The target is RlpA, a bacterial endolytic peptidoglycan transglycosylase.

Target sequence: MTMNIRKLSGLLLLFLLQSCGSAPSASLPISGPAVVSMQQGKASYYGTRHHGRKTASGERFNKNALTAAHRTLPFGSLVRVTNLANQQSIVVRINDRGPYAKGRIIDLSEQAARELNMIRAGVGNVKIEQLK

Starting nanobody sequence: DVQLVESGGGLVQPGGSLRLSCAASGRTSSFLAMGWFRQAPGKEREFIGAIIVFVDETYYALSEKGRFTISRDNSKNTLYLQMNSLRPEDTAVYYCAASLINLSYDDSAYDYWGQGTLVTVSS

Backbone model:
Amino acid sequence: MTMNIRKLSGLLLLFLLQSCGSAPSASLPISGPAVVSMQQGKASYYGTRHHGRKTASGERFNKNALTAAHRTLPFGSLVRVTNLANQQSIVVRINDRGPYAKGRIIDLSEQAARELNMIRAGVGNVKIEQLK
Amino acid sequence: DVQLVESGGGLVQPGGSLRLSCAASGRTSSFLAMGWFRQAPGKEREFIGAIIVFVDETYYALSEKGRFTISRDNSKNTLYLQMNSLRPEDTAVYYCAASLINLSYDDSAYDYWGQGTLVTVSS
């Protein structure tokens, strides 16, 4: 499956600010929402057999929506999930609780896992970043 | 009193380009996502793509493979669909939609819909 995501986080414009002996402050201008927290661990997904069932937030699970389960993040939180195997990322909204298996930090909707190319693997290493 | 109004549809030759606009008015600050769908004659409504408004992240159906681009003008509260390399099978009514809580690849999550604008690709 070829994922065609148009995520262009700005034009690469190299501003060289050179300073000697100290940590340089030169950086490329990269815009995006602020990251409140970061966590790494395993992700899996849930799909058709859960479709239509109530989540912990009271919403019905929609396997085609970009949503996820997390143990503690507030419902409604936006989280960027990056698949560390291929560096692809998506943003999901937290609407459920879990997973509770050791090492697993997030369960994705089927559509979110598809966007990250995680369907065949079933479980993968991810970084998650809570956005504000 | 949310209203979505599409414009920019019309007749275009194969290989041509067209830009659709969707002007949003009313209480639009609560939208989580805005997107585009289309419905060809005799077919089910099909997801094209959508944007998560708060983070400006766009997502597309795999079938659109780089021919279509979604963008948004925050100052005008307007969503755009740029369509390039148009083919006769792109003939459809194109709909703008908005969701209060989720971006979804099916239409079930979208709370508000425009009336649609017709795009005809024909020689």
């Amino acid at each position: 499956m070829t994922m065609n995501i148009r995520k262009l986080s700005g034009l690469l414009l190299l501003f060289l600010l050179q300073s000697c002996g100290s940590a340089p402050s030169a950086s490329l201008p990269i815009s995006g929402p602020a990251v409140v927290s970061m966590q790494q661990g395993k992700a899996s997904y849930y799909g058709t057999r859960h479709h239509g069932r109530k989540t912990a937030s009271g919403e019905r699970f929609n396997k085609n929506a970009l949503t996820a389960a997390h143990r503690t993040l507030p419902f409604g939180s936006l989280v960027r999930v990056t698949n560390l195997a291929n560096q692809q990322s998506i943003v999901v909204r937290i609407n459920d609780r879990g997973p509770y298996a050791k090492g697993r930090i997030i369960d994705l909707s089927e559509q979110a896992a598809r966007e990250l190319n995680m369907i065949r693997a079933g479980v993968g290493n991810v970084k998650i970043e809570q956005l504000k | 009193d949310v209203q979505l109004v599409e414009s920019g549809g019309g007749l275009v030759q194969p290989g041509g380009s067209l830009r659709l606009s969707c002007a949003a008015s009313g209480r639009t600050s609560s939208f989580l996502a805005m997107g585009w769908f289309r419905q060809a004659p005799g077919k089910e409504r099909e997801f094209i793509g959508a944007i998560i408004v708060f983070v400006d992240e766009t997502y597309y159906a795999l079938s659109e493979k780089g021919r279509f681009t979604i963008s948004r003008d925050n100052s005008k509260n307007t969503l755009y669909l740029q369509m390039n390399s148009l083919r006769p099978e792109d003939t459809a009514v194109y709909y703008c939609a908005a969701s209060l809580i989720n971006l979804s690849y099916d239409d079930s999550a979208y709370d508000y819909w425009g009336q649609g604008t017709l795009v005809t690709v024909s020689s």

The site on the target combines a loop stretch (N62, N64, A65, L66), a strand surface (including L78, R80, I90, V91 and R93), the helix residues Q111 and E115, and P33 in another loop. Numbering is sequential along each chain and follows no antibody scheme. All structures and outcomes are computed rather than measured, so every effect on binding is a prediction.

Initially, the nanobody's CDR2 lies mainly against the strands, while CDR3 follows the loop stretch and reaches the helix. Each round compares a variant with the parent sequence, meaning the best design so far. All changes are in the binder.

Round 1 combines L103I and S104G in CDR3 and scores far below the parent sequence. In the parent, L103 rests against target L66 and shares a backbone hydrogen bond with it. S104 touches target A65 and hydrogen-bonds to N62 and the backbone of N64. Glycine removes the serine hydroxyl and loosens the chain, while isoleucine reshapes the neighboring side chain. The variant cannot be placed reliably on the target, and this round alone cannot separate the two effects.

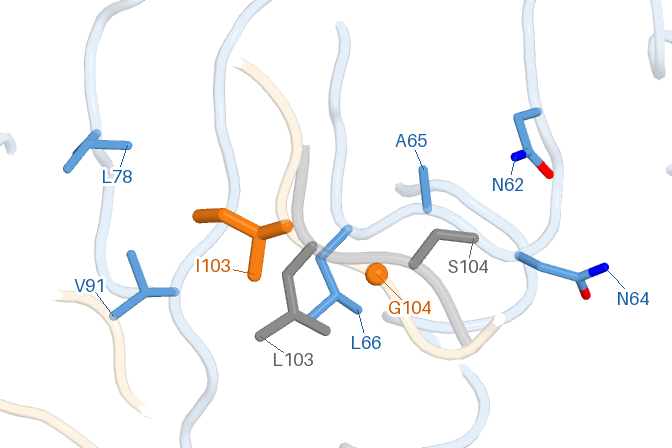
L103I and S104G near target N62, N64, A65 and L66, with old side chains in gray, new ones in orange and target residues in blue. Throughout, dashed lines are the polar contacts of just the one model drawn; some don't hold up in repeat predictions, and the text doesn't count them.

Round 2 makes the CDR3 change Y105L, and predicted affinity decreases sharply. The tyrosine lies against target L66, Q111 and E115, hydrogen-bonds to E115, and pairs its backbone with that of N64. Leucine gives no dependable binding geometry. It is hydrophobic but shorter and not flat, so it may fail to span the loop and helix.

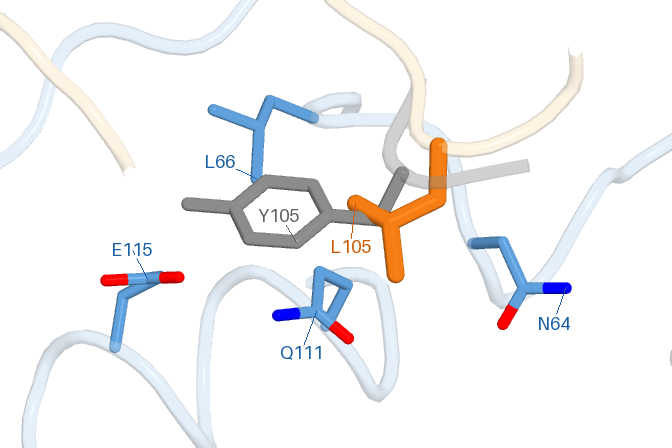
Y105L with target N64, L66, Q111 and E115.

In round 3, Y105N is predicted to be very harmful. Asparagine can form hydrogen bonds, but its small amide probably cannot replace the ring's broad contact with target L66 and the helix. The modeled complex is too uncertain to assign new contacts.

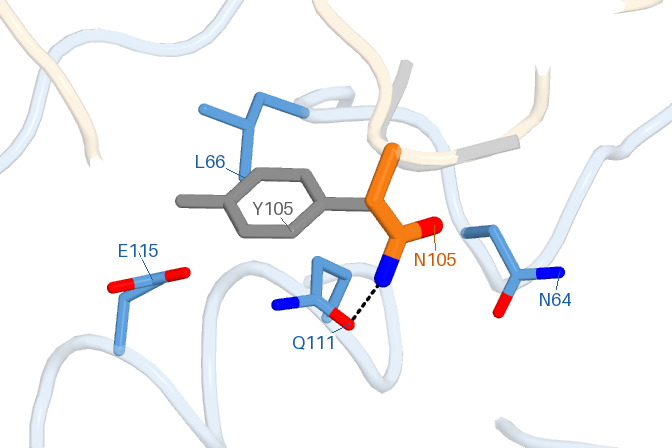
Y105N beside target N64, L66, Q111 and E115.

Round 4 pairs Y105R with D106G and is predicted to diminish binding greatly. Along with the ring at 105, it removes an aspartate that touches and hydrogen-bonds to target N64. No trustworthy arrangement emerges, and either change could be responsible.

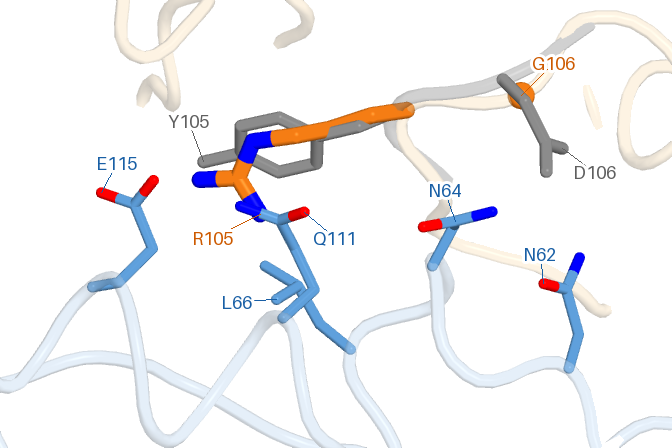
Y105R and D106G overlaid on the parent's pose, with target N62, N64, L66, Q111 and E115.

Round 5 tests L103I alone, which scores far below the parent sequence. This change therefore needs no help from S104G to leave the complex poorly defined. Isoleucine is the same size as leucine but branches next to the backbone, which may disturb both the fit against target L66 and the main-chain hydrogen bond to it.

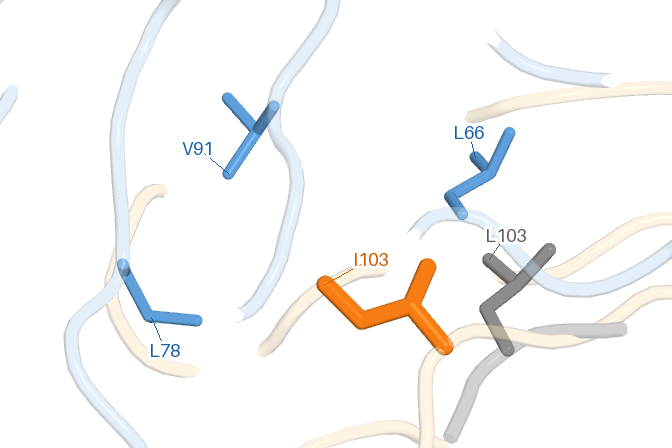
L103I with target L66, L78 and V91.

Round 6 introduces F31I in CDR1, and predicted affinity increases greatly. Neither residue keeps a steady contact with the target, so direct contacts do not explain the gain. Elsewhere, binder F54 now meets target P33 and binder D106 gains a hydrogen bond to target N62, while binder E57 loses its contact with target V91. An indirect effect on how the loops sit is possible. F31I is carried forward.

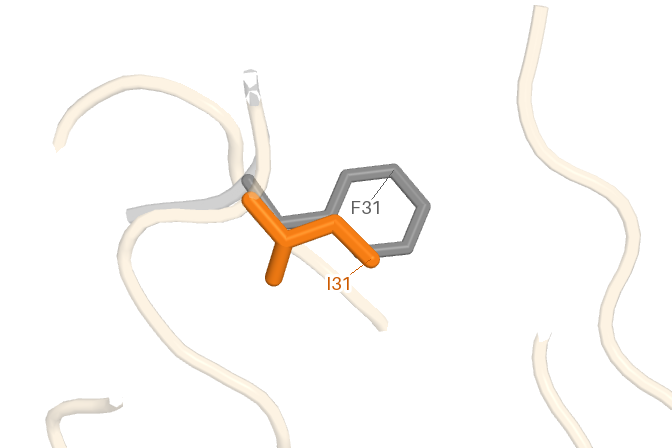
F31I, with no target residue near enough to be drawn.

In round 7, the adjacent CDR1 change L32F is predicted to be helpful. Leucine only grazes target L78 and R93, whereas phenylalanine settles against both, and binder E57 regains its contact with target V91. The larger ring plausibly fills space over the strands, where both a leucine and the long side chain of an arginine offer good surfaces for an aromatic group. L32F joins F31I in the parent sequence.

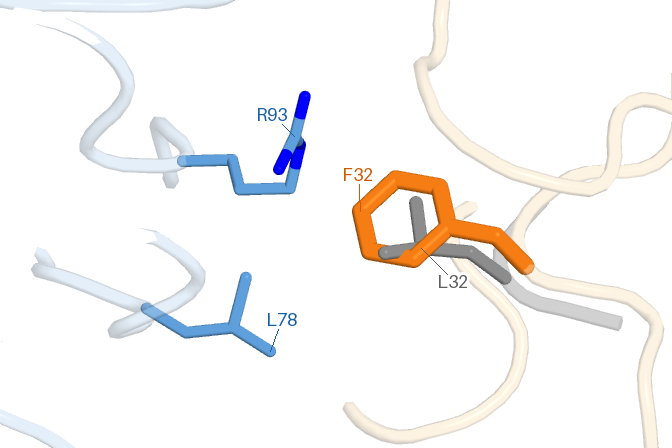
L32F with target L78 and R93.

Round 8 combines D106M and S108N in CDR3 and is predicted to be strongly harmful. D106 hydrogen-bonds to target N64, while S108 only brushes target N62. Replacing a polar partner of the loop with methionine is a plausible cause, but neither change is tested alone, and the variant has no reliable placement.

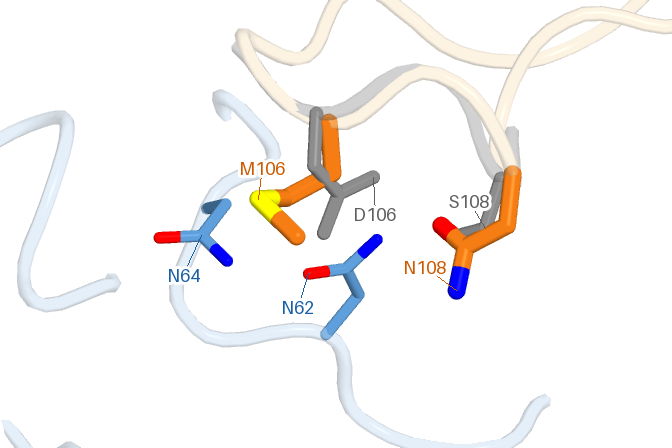
D106M and S108N overlaid on the parent's pose, with target N62 and N64.

Round 9 makes Y105R by itself, and predicted affinity falls steeply even with D106 retained. Arginine might seem a natural partner for target E115, yet no convincing complex results. A flexible, charged chain appears to be a poor substitute for a ring lying across target L66 and Q111.

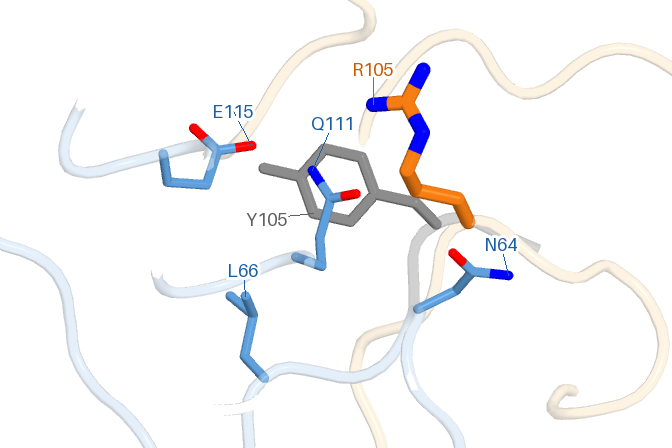
Y105R near target N64, L66, Q111 and E115.

With Y105T, round 10 scores far below the parent sequence. Threonine keeps a hydroxyl but is probably too short to reach the target helix as tyrosine does. Its own contacts cannot be assigned with confidence.

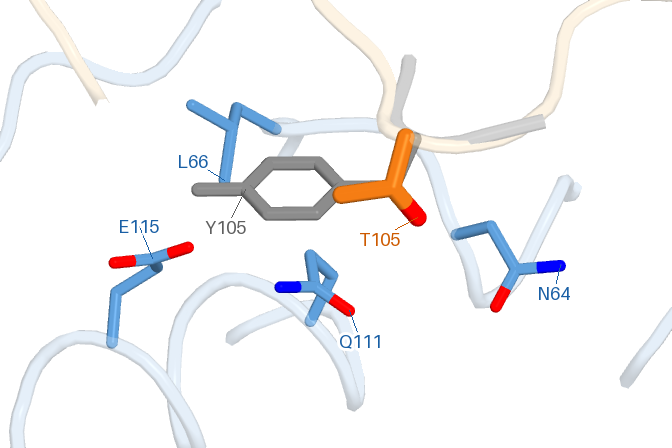
Y105T with target N64, L66, Q111 and E115.

Round 11 tries L103F, which is predicted to diminish binding severely. The leucine's fit against target L66 gives way to an uncertain pose. Since isoleucine also fares badly, this position seems to depend on leucine's shape more than on hydrophobicity alone.

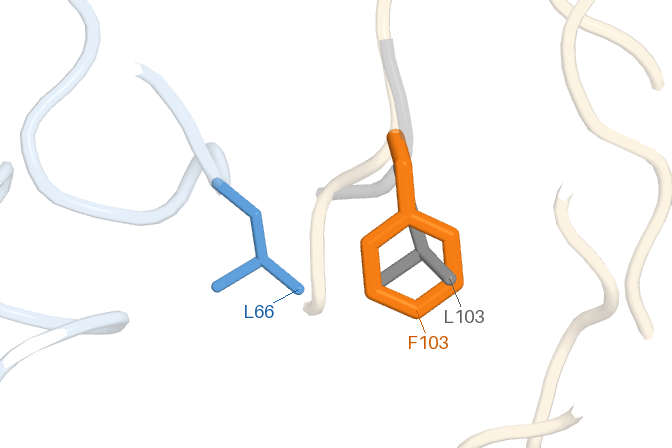
L103F beside target L66.

Round 12 joins L103F with Y105G and scores far below the parent sequence. Both original side chains lean on target L66, and glycine leaves nothing to reach the helix. The binding geometry is unresolved. Because L103F is already very harmful in the predictions, the share due to Y105G is unknown.

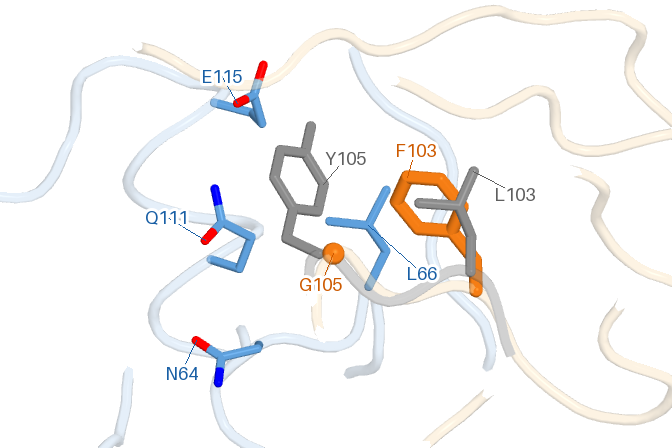
L103F and Y105G overlaid on the parent's pose, with target N64, L66, Q111 and E115.

In round 13, I52D in CDR2 is predicted to be very harmful. Isoleucine makes a nonpolar contact with target V91, and the aspartate variant finds no well-defined position. Burying a charge against valine would likely cost it its surrounding water without supplying a polar partner.

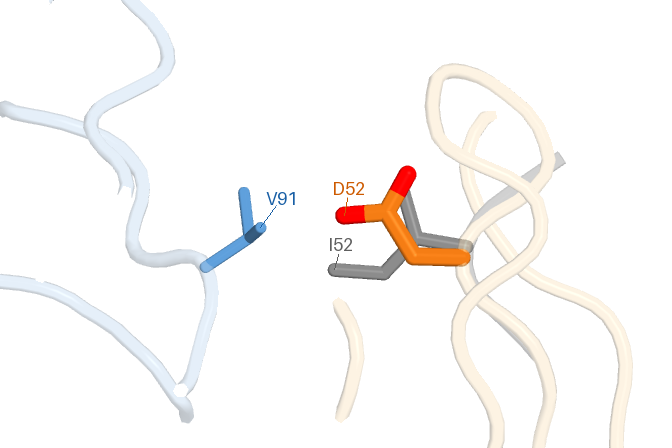
I52D overlaid on the parent's pose, with target V91.

Round 14 combines F54S in CDR2 with Y105W in CDR3 and is predicted to boost binding. Tryptophan keeps the backbone hydrogen bond to target N64 and the contacts with L66, Q111 and E115, but lacks tyrosine's hydrogen bond to E115. Serine only skims target L78, where phenylalanine had rested, and binder V55 now lies against that residue. Binder S104 loses its hydrogen bond to target N62. The broad indole may suit the surface between loop and helix, although neither change can be credited separately. Both are carried forward.

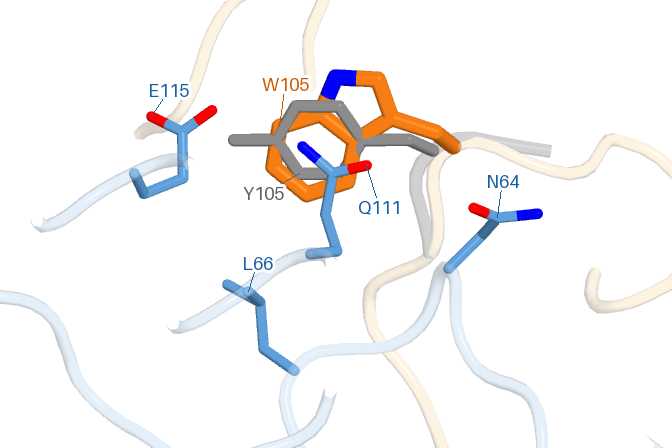
Y105W with target N64, L66, Q111 and E115.

Round 15 makes W105T, and predicted affinity decreases sharply. The indole spanning target L66, Q111 and E115 is gone, and no reliable pose remains. As in round 10, threonine seems too small to stand in for an aromatic ring.

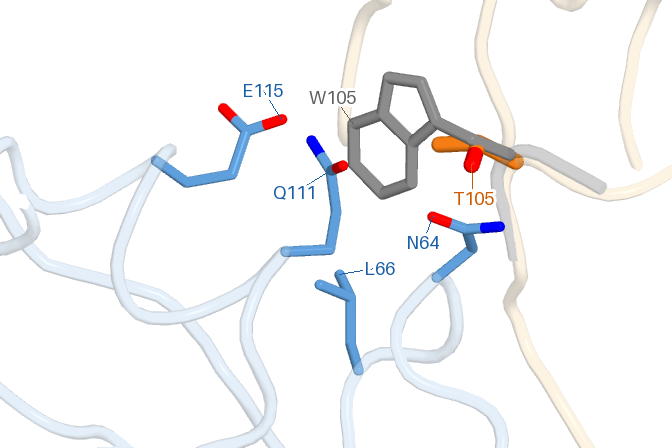
W105T near target N64, L66, Q111 and E115.

The best design of the series is the round 14 variant, which carries F31I, L32F, F54S and Y105W. It scores far above the starting sequence, and its interface is modeled with confidence.

Final sequence: DVQLVESGGGLVQPGGSLRLSCAASGRTSSIFAMGWFRQAPGKEREFIGAIIVSVDETYYALSEKGRFTISRDNSKNTLYLQMNSLRPEDTAVYYCAASLINLSWDDSAYDYWGQGTLVTVSS

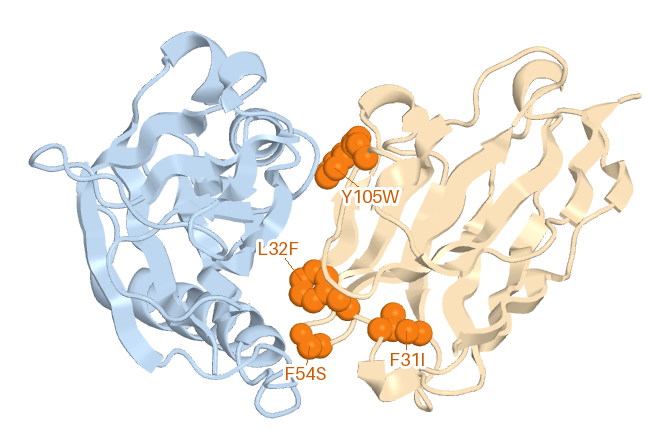
The final complex, with the target in pale blue, the binder in pale orange and the side chains that differ from the start as orange spheres.

Against this target, the predictions favor a CDR3 that follows the N64 to L66 loop through backbone hydrogen bonds, with leucine at binder position 103 and a large aromatic residue at 105. The ring appears to matter more than a hydrogen bond to target E115. Binder S104 and D106 supply polar contacts to target N64, though neither is varied alone, and binder I101 and N102 hydrogen-bond to target R93.

On the strand surface, the predictions favor phenylalanine at binder position 32 against target L78 and R93, and a hydrophobic residue at 52 against V91. Binder V55 and Y59 add packing and E57 forms a salt bridge with target R80, although alternatives to these are untested. Isoleucine is preferred to phenylalanine at 31 despite making no steady contact. The changes to avoid are isoleucine or phenylalanine at 103, nonaromatic residues at 105, aspartate at 52 and, more tentatively, loss of the polar side chains at 104 and 106.